The target is the Xcc1710-like domain-containing protein.

Target sequence: MKLHPSNTKQYQTVTGYDDSGVEINAVHYNKSLVVLPETAPRDWDVQTFADLTAEHFAQILADEPDVVILGTGARQRFVHPKLSAALTMRRIGVECMDNHAACRTYNILMGEGRKVTLALIIENGVAAP

Starting nanobody, numbered sequentially along the chain: QVQLVESGGGVVQPGRSLRLSCAASGSTSNIFMMGWYRQAPGKQRELVASIITIGGGTNYADSVKGRFTISRDNSKNTMYLQMNSLKPEDTAVYYCYASVEQGLSPRSFRLEEYWGQGTQVTVSS

The two are predicted to dock like this:
Amino acid sequence: MKLHPSNTKQYQTVTGYDDSGVEINAVHYNKSLVVLPETAPRDWDVQTFADLTAEHFAQILADEPDVVILGTGARQRFVHPKLSAALTMRRIGVECMDNHAACRTYNILMGEGRKVTLALIIENGVAAP
Amino acid sequence: QVQLVESGGGVVQPGRSLRLSCAASGSTSNIFMMGWYRQAPGKQRELVASIITIGGGTNYADSVKGRFTISRDNSKNTMYLQMNSLKPEDTAVYYCYASVEQGLSPRSFRLEEYWGQGTQVTVSS
């Protein structure tokens, strides 16, 4: 990876994703987070997919996104429509996919100037040694 | 590896136009996004405009919306920035950049950034 030493920062871009976590503008994160185009990423208190609740989606409503890309972890998992209702009743689209696809989709939509929010469930795969 | 070469900079009066070009060569098939950044003396480098390779989606800094247009000629691997209604605050070195997908697999990816050498744009009476 060639990291430019510039501190240029206009938008939050996913610059890497793998089993250890996600990089946003070359900064590594290993816990679930919410990524927005023009503000710093913030913690999202979802430790596993099974922990996901309607309140976690309601927290995202405050960001006023046009669309939410939800990374459900290493593989795509079904999110019951009841959980995302706070967003979908406001006609905010919620697109669920695995984290790899979510990161790439977010970069595309953000690059098109869309008001997109990326919500990633990072199930830390670190097992006890 | 991707090489980026800018051209089209110069000295112009306020209100006039310039067109910048950025030619990409090398391993260009994995370019994800191209764009223009600029850096004025004593300031941080800032994004001006970007374009997604597939689909052609574009984004602009607020300071240039409505005045600048980014475009790309896929057959030549060349990106352009049409700069209309230039202002003294547009004076800067303009850098072409490209982000390239590396290590693409079902479970991971990386973006690697490449930069051109820069071309000077000076807007002065």
């Amino acid at each position: 990876m060639k990291l430019h030493p510039s501190n240029t920062k206009q938008y939050q871009t996913v610059t890497g994703y793998d089993d250890s976590g996600v990089e946003i503008n070359a900064v590594h994160y290993n816990k679930s987070l919410v990524v927005l185009p023009e503000t710093a990423p913030r913690d999202w208190d979802v430790q596993t997919f099974a922990d996901l609740t309607a309140e976690h989606f309601a927290q995202i409503l405050a960001d006023e996104p046009d669309v939410v890309i939800l990374g459900t972890g290493a593989r795509q998992r079904f999110v019951h429509p009841k959980l995302s209702a706070a967003l979908t009743m406001r006609r905010i689209g919620v697109e669920c996919m695995d984290n790899h696809a979510a990161c790439r989709t977010y970069n595309i939509l953000m690059g098109e100037g869309r008001k997109v929010t990326l919500a990633l469930i990072i199930e830390n795969g670190v097992a006890a040694p | 590896q991707v090489q980026l070469v800018e051209s089209g900079g110069g000295v112009v009066q306020p209100g006039r136009s310039l067109r910048l070009s950025c030619a990409a060569s090398g391993s260009t098939s994995n370019i994800f996004m191209m764009g223009w950044y600029r850096q004025a003396p004593g300031k941080q480098r800032e994004l001006v405009a970007s374009i997604i390779t597939i689909g052609g989606g574009t984004n602009y800094a607020d300071s240039v919306k409505g005045r600048f247009t980014i475009s790309r000629d896929n057959s030549k691997n060349t990106m352009y920035l049409q700069m209309n209604s230039l202002k003294p605050e547009d004076t800067a070195v303009y850098y072409c950049y490209a982000s390239v997908e590396q290590g693409l697999s079902p479970r991971s990816f990386r973006l690697e950034e490449y930069w051109g050498q820069g071309t000077q744009v000076t807007v002065s009476s």

All structures and binding effects described here are computed predictions rather than measurements.

## Trial 1

What does Gly57Phe + Arg110Leu, in the binder's CDR2 and CDR3 loops, do?

Predicted binding is far weaker than for the starting design. Gly57 only grazes target Gly111 and Glu112, while Arg110 lies against target Gly16 and forms a salt bridge with Asp18. Removing that charge may matter, but the variant has no reliable pose, and neither change is isolated.

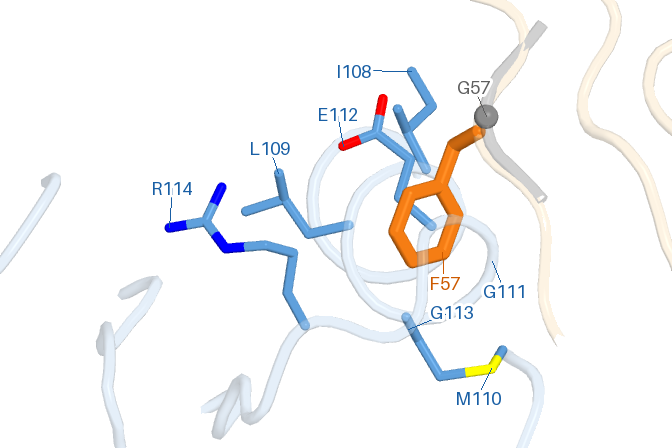
Gly57Phe near target Gly111 and Glu112, with the old side chain gray, the new orange and target residues blue. Each close-up shows one of several predicted models, with close polar atoms joined by dashes; some don't hold up in repeat predictions, and the text doesn't count them.

## Trial 2

How does Leu111Asp in CDR3 fare?

It is predicted to destabilize the complex greatly. Leu111 rests against target Thr15, and their backbones share a hydrogen bond. The variant cannot be placed with confidence; plausibly, shielding a charged aspartate from water here is costly.

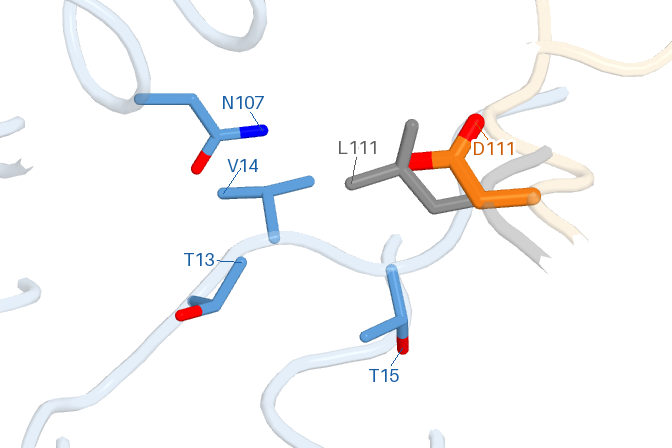
Leu111Asp near target Val14 and Thr15.

## Trial 3

What follows from Ser105Asn + Leu111Phe in CDR3?

The pair is predicted to impair binding. Phe111 keeps both interactions with target Thr15 and reaches Asn107. However, binder positions 105 and 108 lose their hydrogen bonds to target His100, and binder Arg107 loses its salt bridge to target Asp19.

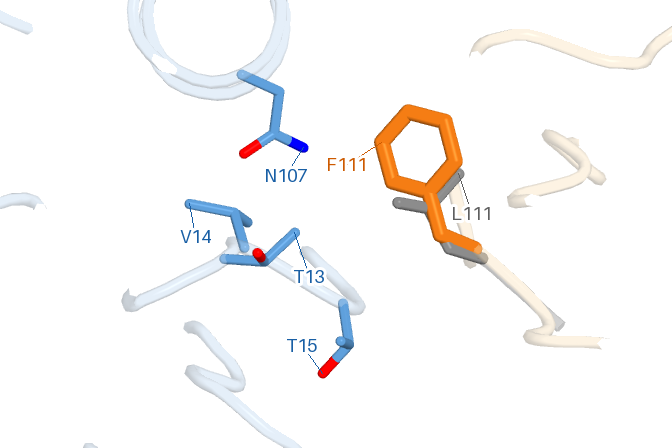
Leu111Phe with target Thr15 and Asn107.

## Trial 4

And Leu111Phe alone?

Predicted binding is weaker than for the running best. The contacts with target Thr15 survive, but binder Ser105 and Arg107 lose their bonds to target His100 and Asp19, respectively. The bulkier ring may disturb the rest of the loop.

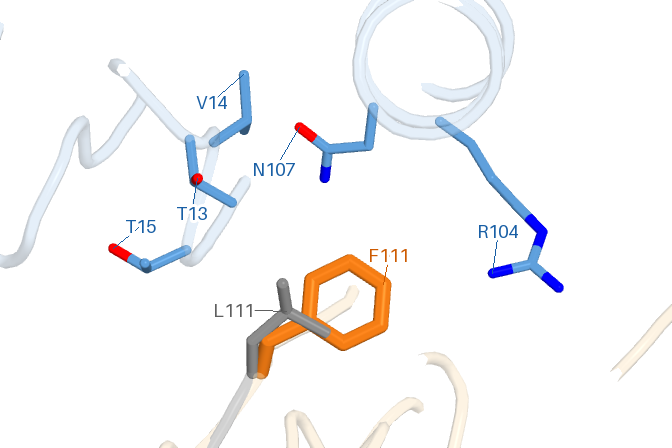
Leu111Phe with target Thr15, Arg104 and Asn107.

## Trial 5

What does Ser105Gly do in CDR3?

Predicted binding is about the same. The backbone hydrogen bond to target His100 disappears, while binder Trp115 gains contact with target Pro5. That hydrogen bond therefore seems dispensable.

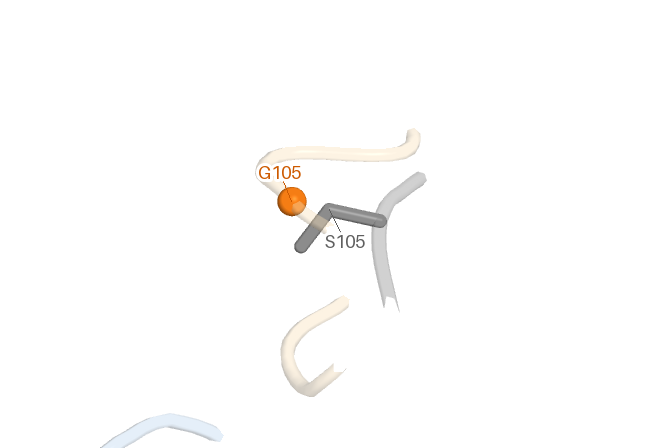
Ser105Gly, with no target residue near enough to draw.

## Trial 6

How does Asn59Met + Phe109Lys, spanning CDR2 and CDR3, compare?

It is predicted to impair binding severely, and no dependable pose emerges. Asn59 originally hydrogen-bonds to target Tyr11, and Phe109 nestles among target Val14, Tyr17, His100 and Cys103. Lysine probably suits that largely nonpolar pocket poorly, though losing the asparagine may also contribute.

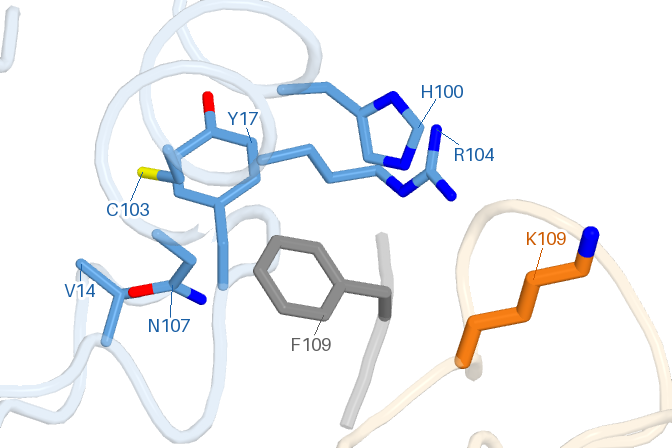
Phe109Lys among target Val14, Tyr17, His100 and Cys103.

## Trial 7

What happens with Gly57Pro + Thr58Val in CDR2?

Predicted binding is weaker. Pro57 presses against target Glu112, but Val58 finds no lasting partner, and binder Leu47 leaves target Tyr11. Proline's restricted backbone may alter how the nanobody sits, although the two changes are not separated.

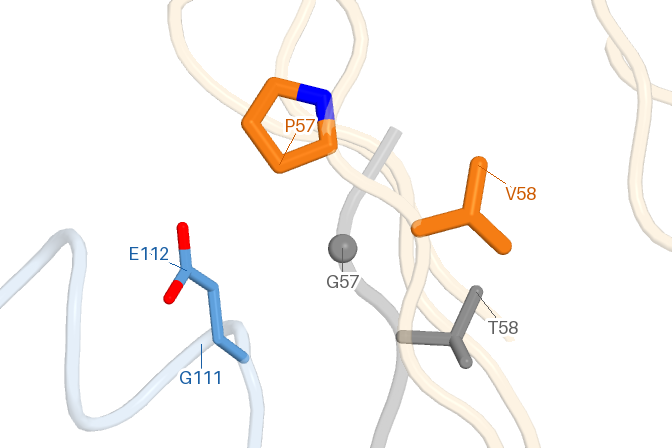
Gly57Pro + Thr58Val beside target Gly111 and Glu112.

## Trial 8

What is the effect of Glu113Pro, late in CDR3?

Predicted binding is essentially unchanged. Glutamate only brushes target Lys2 and His4, whereas proline settles against Lys2. Binder Asp62 also gains a salt bridge with target Lys9, so added contacts need not bring a predicted benefit.

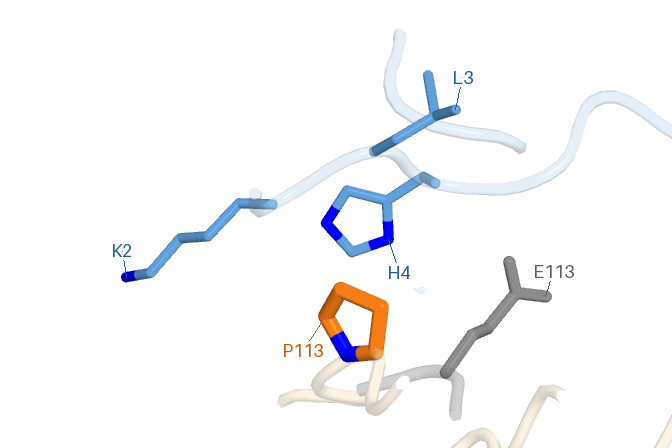
Glu113Pro near target Lys2, Leu3 and His4.

## Trial 9

How does Pro106Arg + Ser108Phe in CDR3 fare?

The complex is predicted to be about as stable. Arg106's backbone hydrogen-bonds to target His100, and Phe108 adds contact with target Asp19. Meanwhile binder Phe109 loses its packing against target Tyr17, His100 and Cys103, so gains and losses may cancel.

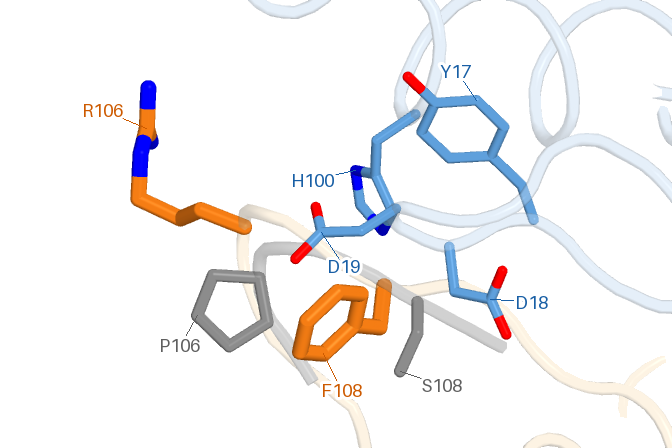
Pro106Arg + Ser108Phe near target Asp18, Asp19 and His100.

## Trial 10

What does Glu112Gln do in the binder's CDR3?

It leaves predicted binding much as it was. Neither residue holds a steady contact with the target, which probably explains why removing the charge matters little. The starting design remains the running best.

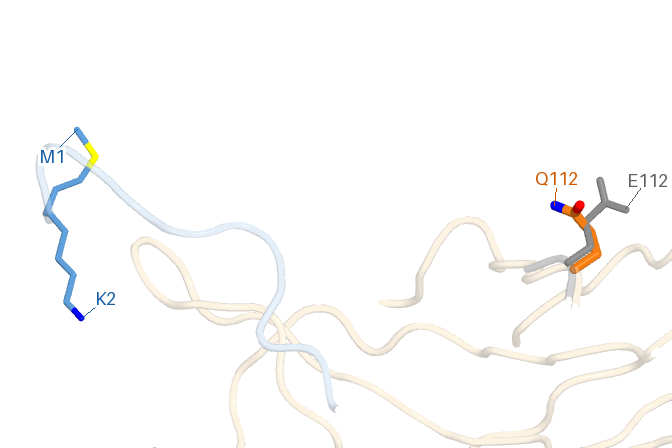
Glu112Gln near target Met1 and Lys2.

## Trial 11

What follows from Gly57Arg in CDR2?

Predicted binding is far stronger, and this becomes the running best. Where glycine hardly reached the target, arginine lies against target Tyr11, Gly111 and Gly113, forms a salt bridge with Glu38 and hydrogen-bonds to the backbone of Met110. Its long stem and charged, hydrogen-donating tip appear to match this site.

The pose also shifts. Binder Ile52 gains contact with target Met110, and binder Phe32 trades target Ile108 for Thr13.

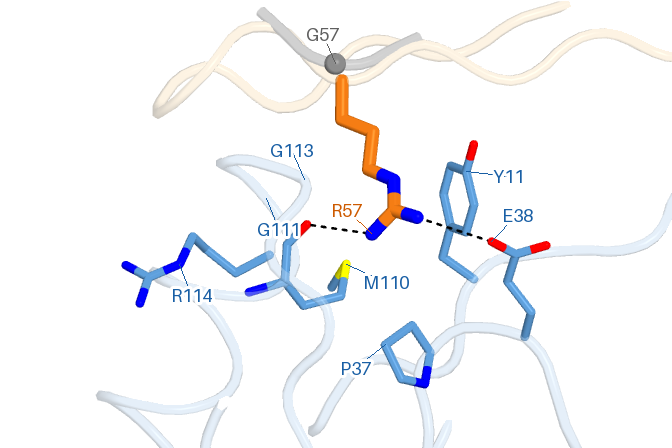
Gly57Arg with target Tyr11, Glu38 and Met110.

## Trial 12

How does Arg57Lys + Arg110His compare with the running best?

The pair is predicted to destabilize the complex greatly. Lys57 still contacts target Tyr11 and Gly111 but lacks the bonds to Glu38 and Met110. His110 gives up the salt bridge that Arg110 now makes with target Glu23. Arginine's reach and forked tip may matter at either position.

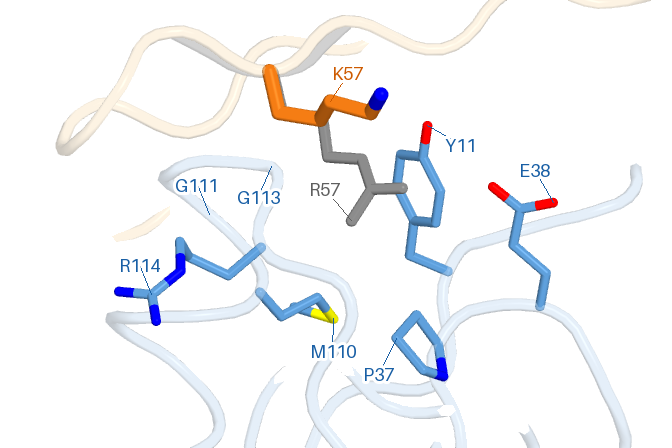
Arg57Lys with target Tyr11, Glu38 and Gly111.

## Trial 13

What happens with Arg110Ser + Leu111Ile in CDR3?

Predicted binding is far weaker. Ile111 preserves the contacts with target Thr15, while the short, neutral Ser110 loses the salt bridge to target Glu23. That loss is the likelier cause, though isoleucine's different branching could contribute.

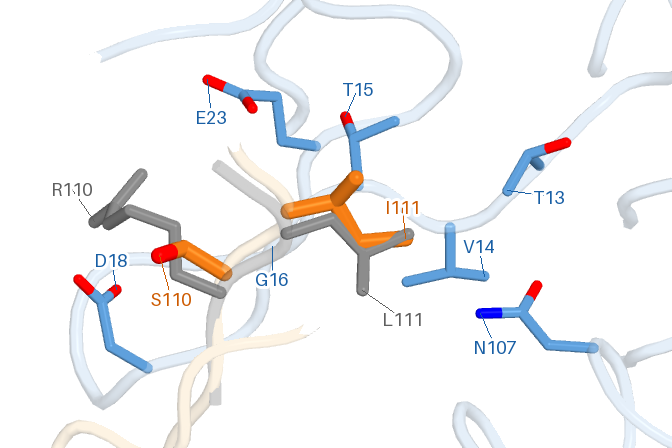
Arg110Ser + Leu111Ile near target Thr15, Gly16 and Glu23.

## Trial 14

What is the effect of Gly55Phe + Phe109Ser, in CDR2 and CDR3?

These changes are predicted to impair binding sharply. Phe55 makes no lasting contact. Ser109 retains the backbone hydrogen bond to target Tyr17 but loses the ring's packing against Val14, Tyr17, Cys103 and Arg104. Together with trial 6, this suggests that the pocket needs a large nonpolar occupant.

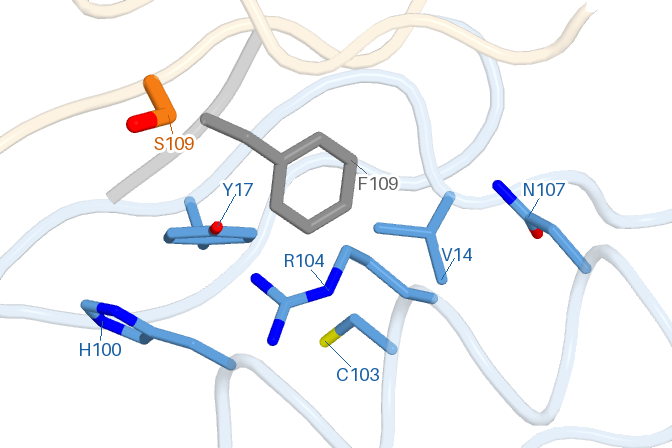
Phe109Ser among target Val14, Tyr17, Cys103 and Arg104.

## Trial 15

How does Ile54Thr + Gly55Asn in CDR2 fare?

The complex is predicted to be much less stable. Ile54 leans on target Ile108 and Glu112; the smaller Thr54 loses both, and Asn55 merely skims them. The pose shifts, with binder Leu47 leaving target Thr8 and Gln10. Lost packing or the loss of glycine's flexibility could be responsible.

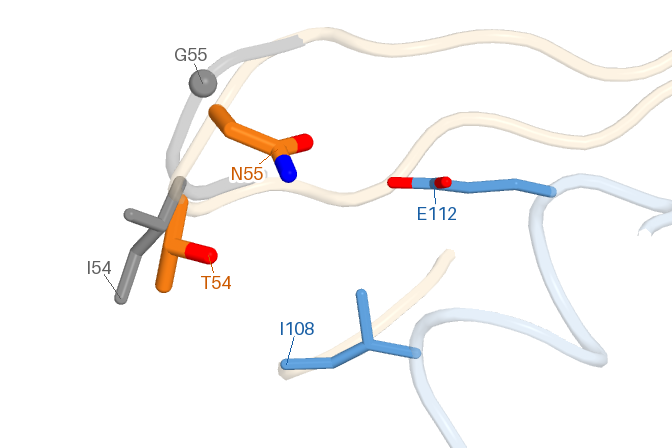
Ile54Thr + Gly55Asn beside target Ile108 and Glu112.

## Trial 16

What does Ile52Pro + Pro106Glu, in CDR2 and CDR3, do?

Predicted binding is weaker. Glu106 keeps the backbone hydrogen bond to target His100, but Pro52 loses contact with target Met110. Binder Arg57 exchanges its salt bridge with target Glu38 for hydrogen bonds to the target backbone, suggesting that proline distorts CDR2.

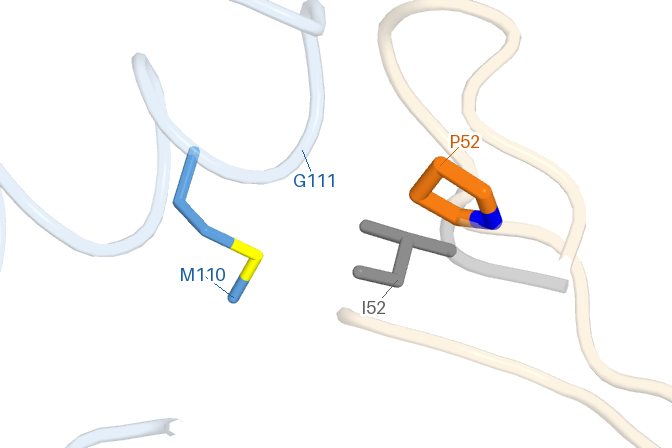
Ile52Pro beside target Met110 and Gly111.

## Trial 17

What follows from Ile54Arg + Gly103Ser, in CDR2 and CDR3?

The pair is predicted to improve binding, and both changes join the running best. Arg54 maintains contact with target Ile108, perhaps through its nonpolar stem, but no longer lies against Glu112. Position 103 has no steady partner before or after. Binder framework residues Arg45 and Trp115 gain contact with target Met1, yet the contacts do not reveal which change helps.

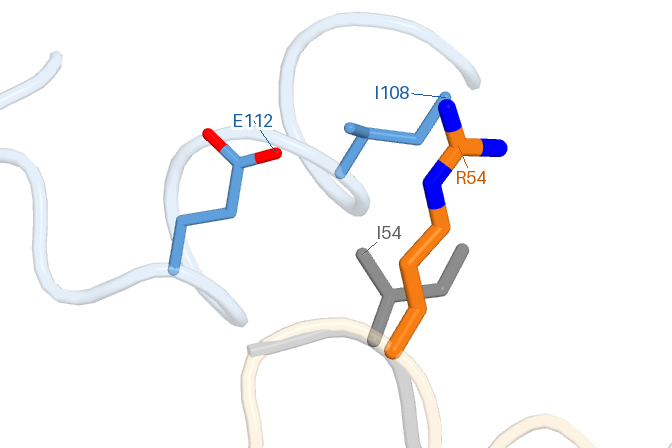
Ile54Arg beside target Ile108 and Glu112.

## Trial 18

How does Arg107Lys in CDR3 compare?

Predicted binding stays about level, so the change is not kept. Arg107 only grazes the target in this pose, whereas lysine forms a salt bridge with target Asp98. The cost of shedding water from both charges may offset their attraction.

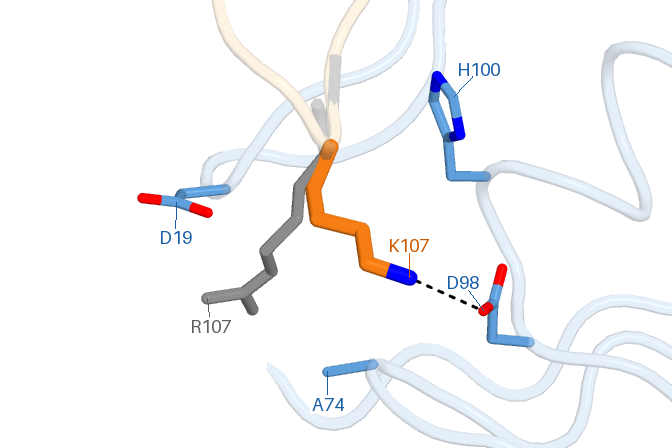
Arg107Lys near target Asp19, Asp98 and His100.

## What the target wants

The best design overall carries Ile54Arg + Gly57Arg + Gly103Ser, and its predicted binding is far stronger than the starting design's.

Final sequence: QVQLVESGGGVVQPGRSLRLSCAASGSTSNIFMMGWYRQAPGKQRELVASIITRGGRTNYADSVKGRFTISRDNSKNTMYLQMNSLKPEDTAVYYCYASVEQSLSPRSFRLEEYWGQGTQVTVSS

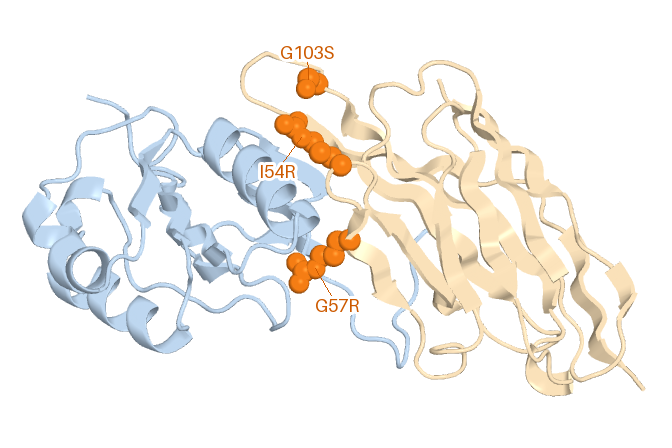
The final complex, with the target pale blue, the binder pale orange and side chains that differ from the start as orange spheres.

In CDR2, the predictions most clearly favor arginine at binder position 57, reaching target Glu38 and the Met110 backbone. They also appear to favor isoleucine at 52 and a side chain at 54 large enough to lie against target Ile108.

In CDR3, they favor backbone pairing with target Thr15 and Tyr17, supported by an aromatic ring at binder position 109, an arginine at 110 facing an acidic target residue, and leucine at 111. The evidence for positions 52, 54, 109 and 110 comes only from paired changes.

The predictions argue against polar replacements for binder Phe109, removing the charge at 110, aspartate or phenylalanine at 111 and, less certainly, proline at 52 or 57. The single changes tried at binder positions 105, 107, 112 and 113 make little difference to predicted binding.